Client: What is the target, and where does the binder sit?

Consultant: It is the toxin component of a toxin-antitoxin system. The site combines its N-terminus and first helix with a short helical stretch, neighbouring strands and a loop. Every structure and binding effect here is a computer prediction, not a measurement.

Client: The binder is an antibody Fv, numbered sequentially along each chain.

Target: MDVSEALARLKFLMSHGQFQIVQRRSRMAMPVPVSLAKELVRQLTIKDFVKRERNRNNPLQFVWIFKTTDGQTYYIKFLFTEDYKKVIFISFHVDY

Starting design: VH: QVQLVQSGAEVKKPGASVKVSCKASGYTFLLYAINWMRQAPGQGLEWMGLIYPRSGKTKYADKFQGRVTFTLDTSISTAYMELSRLRSDDTAVYYCARDEDGYPFFAYWGQGTLVTVSS VL: DVVMTQSPLSLPVTLGQPASISCRSSQSLQVYKGNNLLHWYLQKPGQSPQLLIYKASTRASGVPDRFSGSGSGTDFTLKISRVEAEDVGVYYCMQDGKSPYTFGQGTKLEIK

Predicted complex (target, then binder):
């Protein structure tokens, strides 16, 4: 899956409600509101792509990292489920 | 050491099919996509598509859709490219190459397989 | 499809002189912080292609520092500071921002 395909799939899944924002073990992480997350995803382009990397817990799975600016810079880290029918946001927060 | 070793040269008649193998060694086969390229004599490089070893999911360039099939035998770390309904303009050297952690730039290529299609 | 256009297509060079190859894409290949999804390969006579430069400017392992890549967005350049006999072959640019992944036509470098 290239960056263009990943962006298209992410936007499709977000617009159809097929997403989850995970907050694990970190009380310091404040997830953005869902309405803001949808707006930020809608504005993403290839220029916002930082990198992809293997998921440490499952190296067969890729984690995608984007950054976008809307007043502040937001760090967005996600993966797709194995069937690509849902996106799971591992991180979605202001990038300091 | 990462190595991709391809099957030997083939001579085919128009209308036949050819199946080229690409045996991988020196890395975890399931973690990296295998891409296929070809190069007609005196011509440039052309991407044909790829296969993801874990899912078996394939992606074909539109030009080859319906004529090419990528398959795997994960037990022997081998990828296959089959091209059907061969024409004389399918005469080319066919290459397999490994991606770099999902980035399709290719540091590791097979040695190439010449497929000649002639009457 | 993203069209990759190289110039020149034939490049005769005097040994020890610099060489420059241009690659233009039909759409921007730029990603975050000015990185670009553009790569360069050399195919020496009778050999498989070998990676020279990836992400526009990063030399692949074992590539001499006389090779350098530059450019951003749609316009990219490969430079050889001093051409050596081993540099003979066909140079290709390639993009991976959008499938199908596409190559330039190739630039044949020869010693004159």
């Amino acid at each position: 899956m290239d960056v263009s395909e990943a962006l298209a799939r992410l936007k499709f899944l977000m617009s159809h409600g097929q997403f989850q924002i995970v907050q694990r073990r970190s009380r310091m992480a404040m997830p953005v509101p869902v309405s803001l997350a949808k707006e930020l995803v809608r504005q993403l382009t290839i220029k916002d792509f930082v990198k992809r990397e293997r998921n440490r817990n499952n190296p067969l799975q890729f984690v995608w990292i984007f950054k976008t600016t809307d007043g502040q810079t937001y760090y967005i880290k996600f993966l797709f489920t194995e069937d690509y029918k849902k996106v799971i946001f591992i991180s979605f927060h202001v990038d300091y | 050491q990462v190595q991709l070793v391809q099957s030997g040269a083939e001579v085919k008649k128009p209308g036949a099919s050819v199946k080229v193998s690409c045996k991988a060694s020196g890395y975890t086969f399931l973690l990296y996509a295998i891409n296929w390229m070809r190069q007609a004599p005196g011509q440039g490089l052309e991407w044909m598509g790829l296969i993801y070893p874990r899912s078996g999911k394939t992606k074909y360039a539109d030009k080859f859709q319906g004529r090419v099939t990528f398959t795997l035998d994960t037990s022997i770390s081998t990828a296959y490219m089959e091209l059907s309904r061969l024409r004389s303009d399918d005469t080319a050297v066919y290459y397999c190459a490994r991606d770099e952690d999902g980035y399709p730039f290719f540091a590791y290529w097979g040695q190439g397989t010449l497929v000649t299609v002639s009457s | 499809d993203v069209v990759m256009t190289q110039s020149p297509l034939s490049l005769p060079v005097t040994l020890g002189q610099p060489a420059s190859i241009s690659c233009r894409s039909s759409q921007s290949l730029q990603v975050y912080k000015g990185n670009n999804l553009l790569h360069w390969y050399l195919q020496k006579p009778g050999q498989s292609p070998q990676l020279l430069i990836y992400k526009a400017s990063t030399r692949a392992s074992g590539v001499p520092d006389r090779f350098s890549g530059s450019g951003s967005g749609t316009d990219f350049t490969l430079k050889i500071s001093r051409v050596e006999a081993e540099d003979v072959g066909v140079y290709y640019c390639m993009q991976d921002g959008k499938s199908p992944y596409t190559f330039g036509q190739g630039t044949k470098l020869e010693i004159k």

How do they meet?

Consultant: The heavy chain touches the target around Arg52, Arg54 and Leu60, and the light chain covers target Ile46 to Val50. Both reach target Asp2. Each step is compared with the incumbent, the best design so far.

Client: What happens with light L37I, in CDR-L1?

Consultant: It ranks worse. Light Leu37 only grazes target Val3 and Ile46, yet the isoleucine variant has no reliable pose. Branching nearer the backbone may disturb the loop, though the contacts do not settle it.

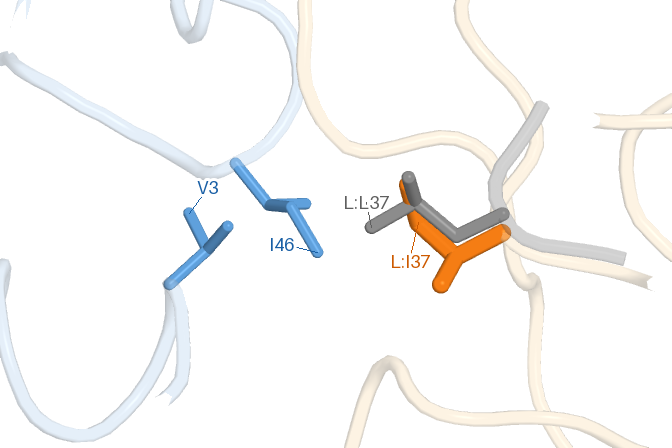
Light L37I overlaid on the earlier pose, with the old side chain gray, the new one orange, and target Val3 and Ile46 blue. Here and below, any dashes link polar atoms that lie close in one sampled model; a bond that most other predictions lack is treated as absent in the text.

Client: And light G97L, in CDR-L3?

Consultant: It outperforms the start in silico and becomes the incumbent. Glycine offers a backbone hydrogen bond to target Ser4; leucine instead rests against target Ile46, and light Tyr101 gains a hydrogen bond to target Asp2. Covering a hydrophobic side chain plausibly explains the gain.

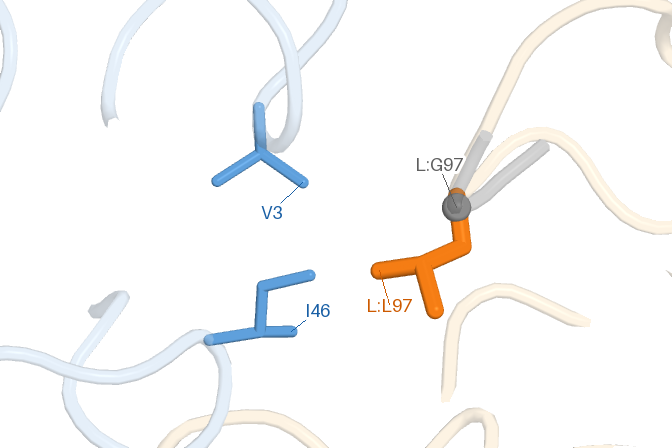
Light G97L with target Val3 and Ile46.

Client: What about heavy K57G with light N35Y?

Consultant: The pair ranks far worse. Heavy Lys57, in CDR-H2, brushes target Glu82 and Tyr84, while light Asn35, in CDR-L1, has no lasting contact. The variant cannot be placed confidently, and neither replacement can be blamed alone.

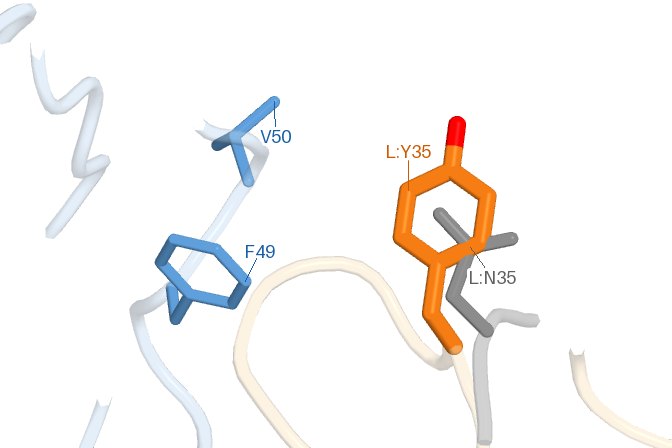
Light N35Y overlaid on the earlier pose, with target Phe49 and Val50.

Client: How does heavy L31I fare, in CDR-H1?

Consultant: It is predicted to destabilize the complex greatly. The leucine lies against target Pro59 and Leu60, and its backbone hydrogen-bonds to target Arg54. Isoleucine is similarly hydrophobic but leaves the pose uncertain, suggesting that shape matters here.

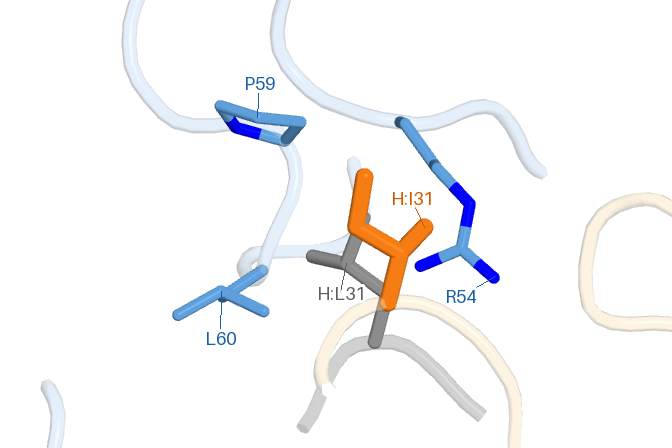
Heavy L31I with target Arg54, Pro59 and Leu60.

Client: And next door, heavy Y32W?

Consultant: It is much less likely to bind, by the model. The tyrosine hardly touches target Arg54, and no dependable pose emerges with tryptophan. The larger ring might crowd the loop, but so faint a contact explains little.

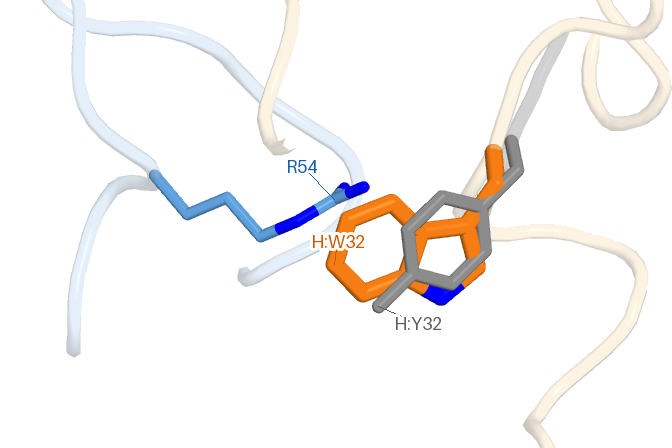
Heavy Y32W with target Arg54.

Client: What of heavy Y103F together with light L97H?

Consultant: They underperform badly in silico. Heavy Tyr103, in CDR-H3, leans on target Phe49 and Arg52 and hydrogen-bonds to that arginine's backbone. Phenylalanine lacks the hydroxyl, while histidine puts a more polar ring where light Leu97 meets target Ile46. Either could account for the unresolved pose.

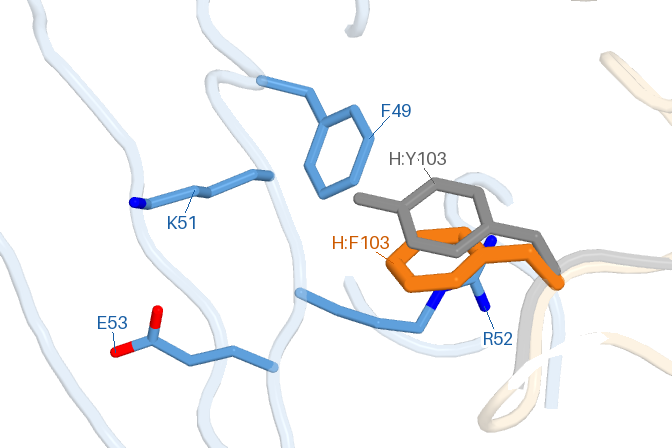
Heavy Y103F overlaid on the earlier pose, with target Phe49, Lys51, Arg52 and Glu53.

Client: Heavy D101F with light L37D?

Consultant: This step ranks far below the incumbent, with no trustworthy pose. Heavy Asp101, in CDR-H3, forms a salt bridge with target Arg54 that phenylalanine cannot make. The light replacement introduces a charge where leucine skims hydrophobic target Val3. Both may cost something.

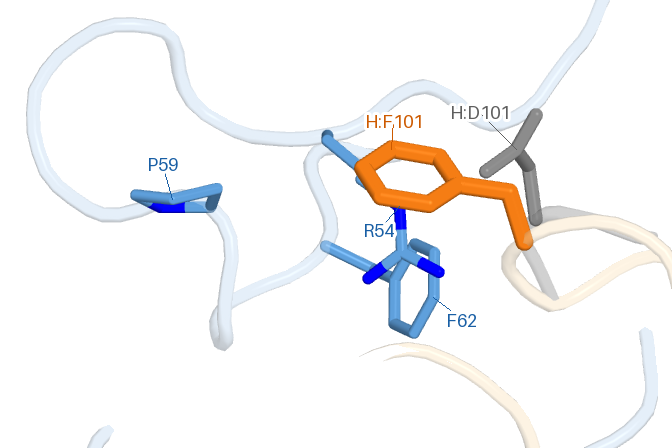
Heavy D101F overlaid on the earlier pose, with target Arg54, Pro59 and Phe62.

Client: How about heavy G102Q and light V31L?

Consultant: By the model, binding becomes far less likely. The backbone of heavy Gly102, in CDR-H3, hydrogen-bonds to target Arg52, and light Val31, in CDR-L1, sits against target Phe49. Both replacements add bulk, so crowding is plausible, but there is no firm pose to confirm it.

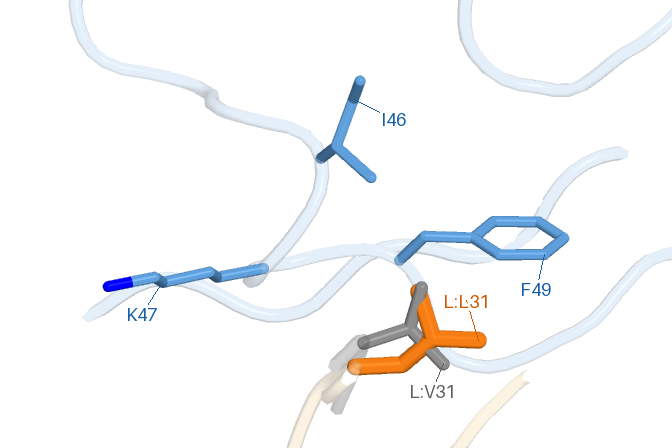
Light V31L with target Ile46, Lys47 and Phe49.

Client: And light Q30W with light V31Y?

Consultant: Together they are predicted to destabilize the complex severely. Light Gln30 only skirts target Ile46 and Lys47, beside the contact of light Val31 with target Phe49. The variant's placement is uncertain; perhaps two large aromatics do not fit here.

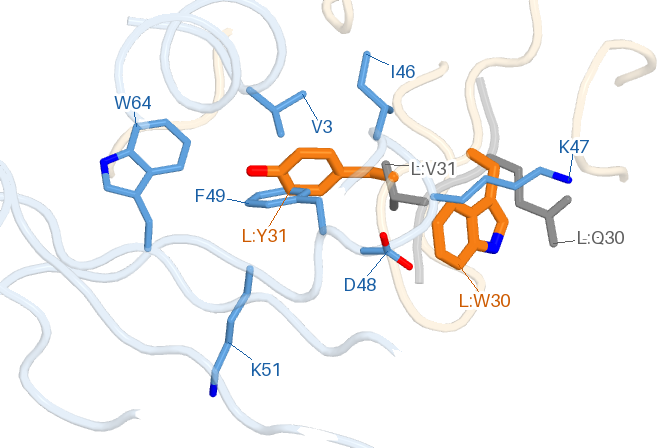
Light V31Y and Q30W overlaid on the earlier pose, with target residues including Ile46, Lys47 and Phe49.

Client: What does light D96E do, in CDR-L3?

Consultant: It ranks better and joins light G97L in the incumbent. Either acid makes only glancing contact with target Asp2, but neighbouring light Leu97 gains a backbone hydrogen bond to target Ser4. The longer side chain may help indirectly, by adjusting the loop.

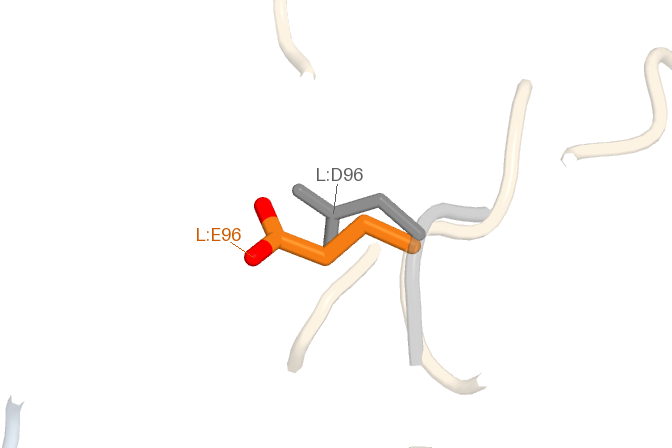
Light D96E, with no target residue near enough to draw.

Client: And light Y101K, in the same loop?

Consultant: It underperforms in silico by a wide margin. The tyrosine both presses against target Asp2 and hydrogen-bonds to it; lysine, despite its complementary charge, holds no steady contact. Heavy Tyr103 also shifts from target Arg52 to Val50 and Lys51, and heavy Gly102 now bonds to that arginine's backbone. The light-chain ring apparently helps keep the wider interface aligned.

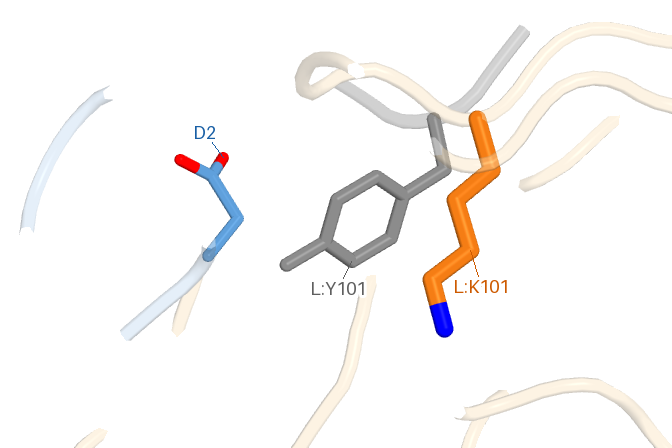
Light Y101K with target Asp2.

Client: What about heavy D101R?

Consultant: It ranks much worse. Aspartate lies against target Arg54 and pairs with its charge, whereas the arginine variant has no convincing pose. Exchanging a salt bridge for like-charge repulsion is the likely cause.

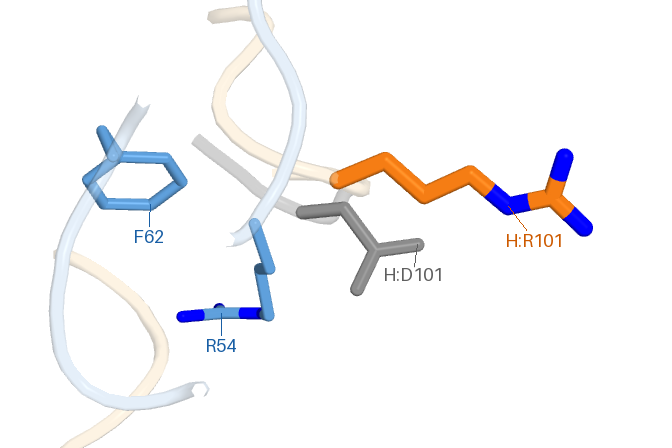
Heavy D101R with target Arg54 and Phe62.

Client: Heavy G102V?

Consultant: The model makes it far less likely to bind. Glycine's backbone bonds to target Arg52, and with valine the pose is unreliable. This close approach may leave no room for a side chain, which would also fit the earlier pair containing glutamine.

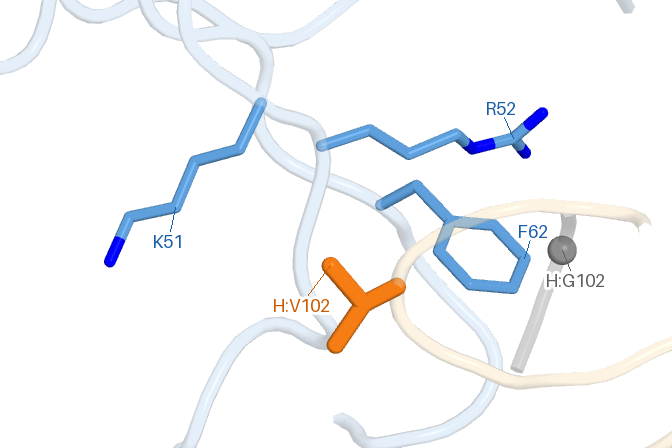
Heavy G102V overlaid on the earlier pose, with target Lys51, Arg52 and Phe62.

Client: How do heavy L30I and heavy R54N fare?

Consultant: They are predicted to stabilize the complex, and both are kept. In CDR-H1, heavy Ile30 nestles against target Leu60, which the leucine scarcely reaches. In CDR-H2, heavy Asn54 retains the arginine's contact with that same residue. Closer packing around it may be the benefit, but neither replacement is tested alone.

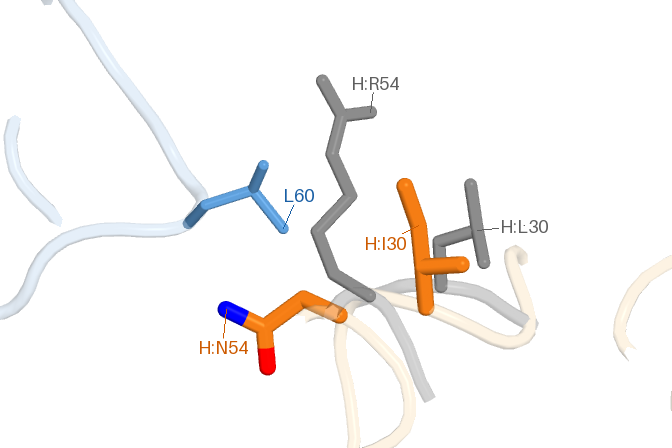
Heavy R54N and L30I with target Leu60.

Client: And heavy D101Y?

Consultant: It strongly underperforms the incumbent in silico. Tyrosine cannot supply aspartate's salt bridge to target Arg54, and the pose is unresolved. As with phenylalanine and arginine, lost negative charge, added bulk or both may be responsible.

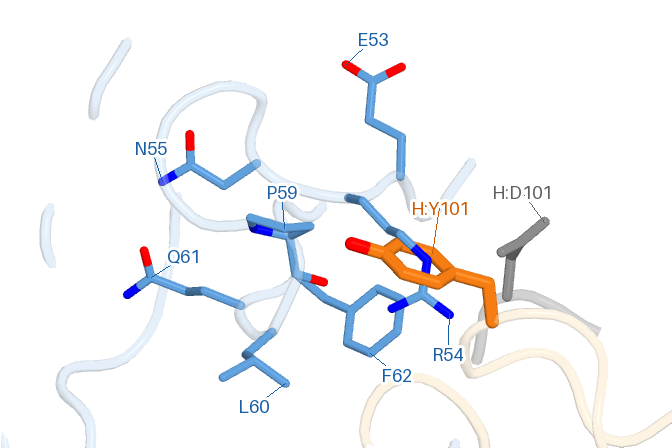
Heavy D101Y overlaid on the earlier pose, with target residues including Arg54, Pro59 and Phe62.

Client: Which design ranks best overall?

Consultant: The one carrying light G97L and D96E with heavy L30I and R54N. It ranks far better than the start, and its interface is confidently predicted. In this model, light Glu96 also forms a salt bridge with target Arg52.

Final design: VH: QVQLVQSGAEVKKPGASVKVSCKASGYTFILYAINWMRQAPGQGLEWMGLIYPNSGKTKYADKFQGRVTFTLDTSISTAYMELSRLRSDDTAVYYCARDEDGYPFFAYWGQGTLVTVSS VL: DVVMTQSPLSLPVTLGQPASISCRSSQSLQVYKGNNLLHWYLQKPGQSPQLLIYKASTRASGVPDRFSGSGSGTDFTLKISRVEAEDVGVYYCMQELKSPYTFGQGTKLEIK

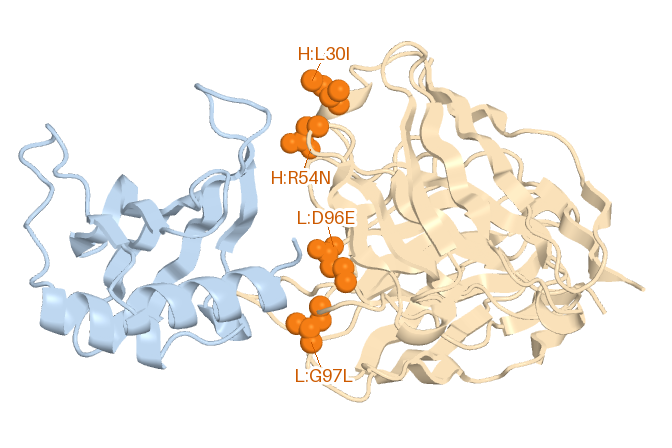
The whole final complex, target pale blue and binder pale orange, with side chains that differ from the start as orange spheres.

Client: So what does this target want from a binder?

Consultant: The predictions favor acids facing its arginines: heavy Asp101 at target Arg54 and, less directly supported, light Glu96 at target Arg52. Heavy Gly102 and Tyr103 line that strand, one minimal, the other aromatic and able to hydrogen-bond.

They also favor well-fitted aliphatic side chains on the hydrophobic patches: light Leu97 and Val31 over target Ile46 and Phe49, and heavy Ile30 and Leu31 around target Leu60. At target Asp2, light Tyr101 is preferred to lysine. Heavy Lys59 pairs with target Asp2 and Glu5, and light Tyr32 bonds backbone to backbone with target Lys47 and Phe49, though no step tests either.

By the model, avoid bulky or positive residues at heavy 101, side chains at heavy 102, tryptophan at heavy 32, and paired large aromatics at light 30 and 31. Even leucine to isoleucine needs care: it is disfavored at heavy 31 and light 37, yet belongs to a favored pair at heavy 30.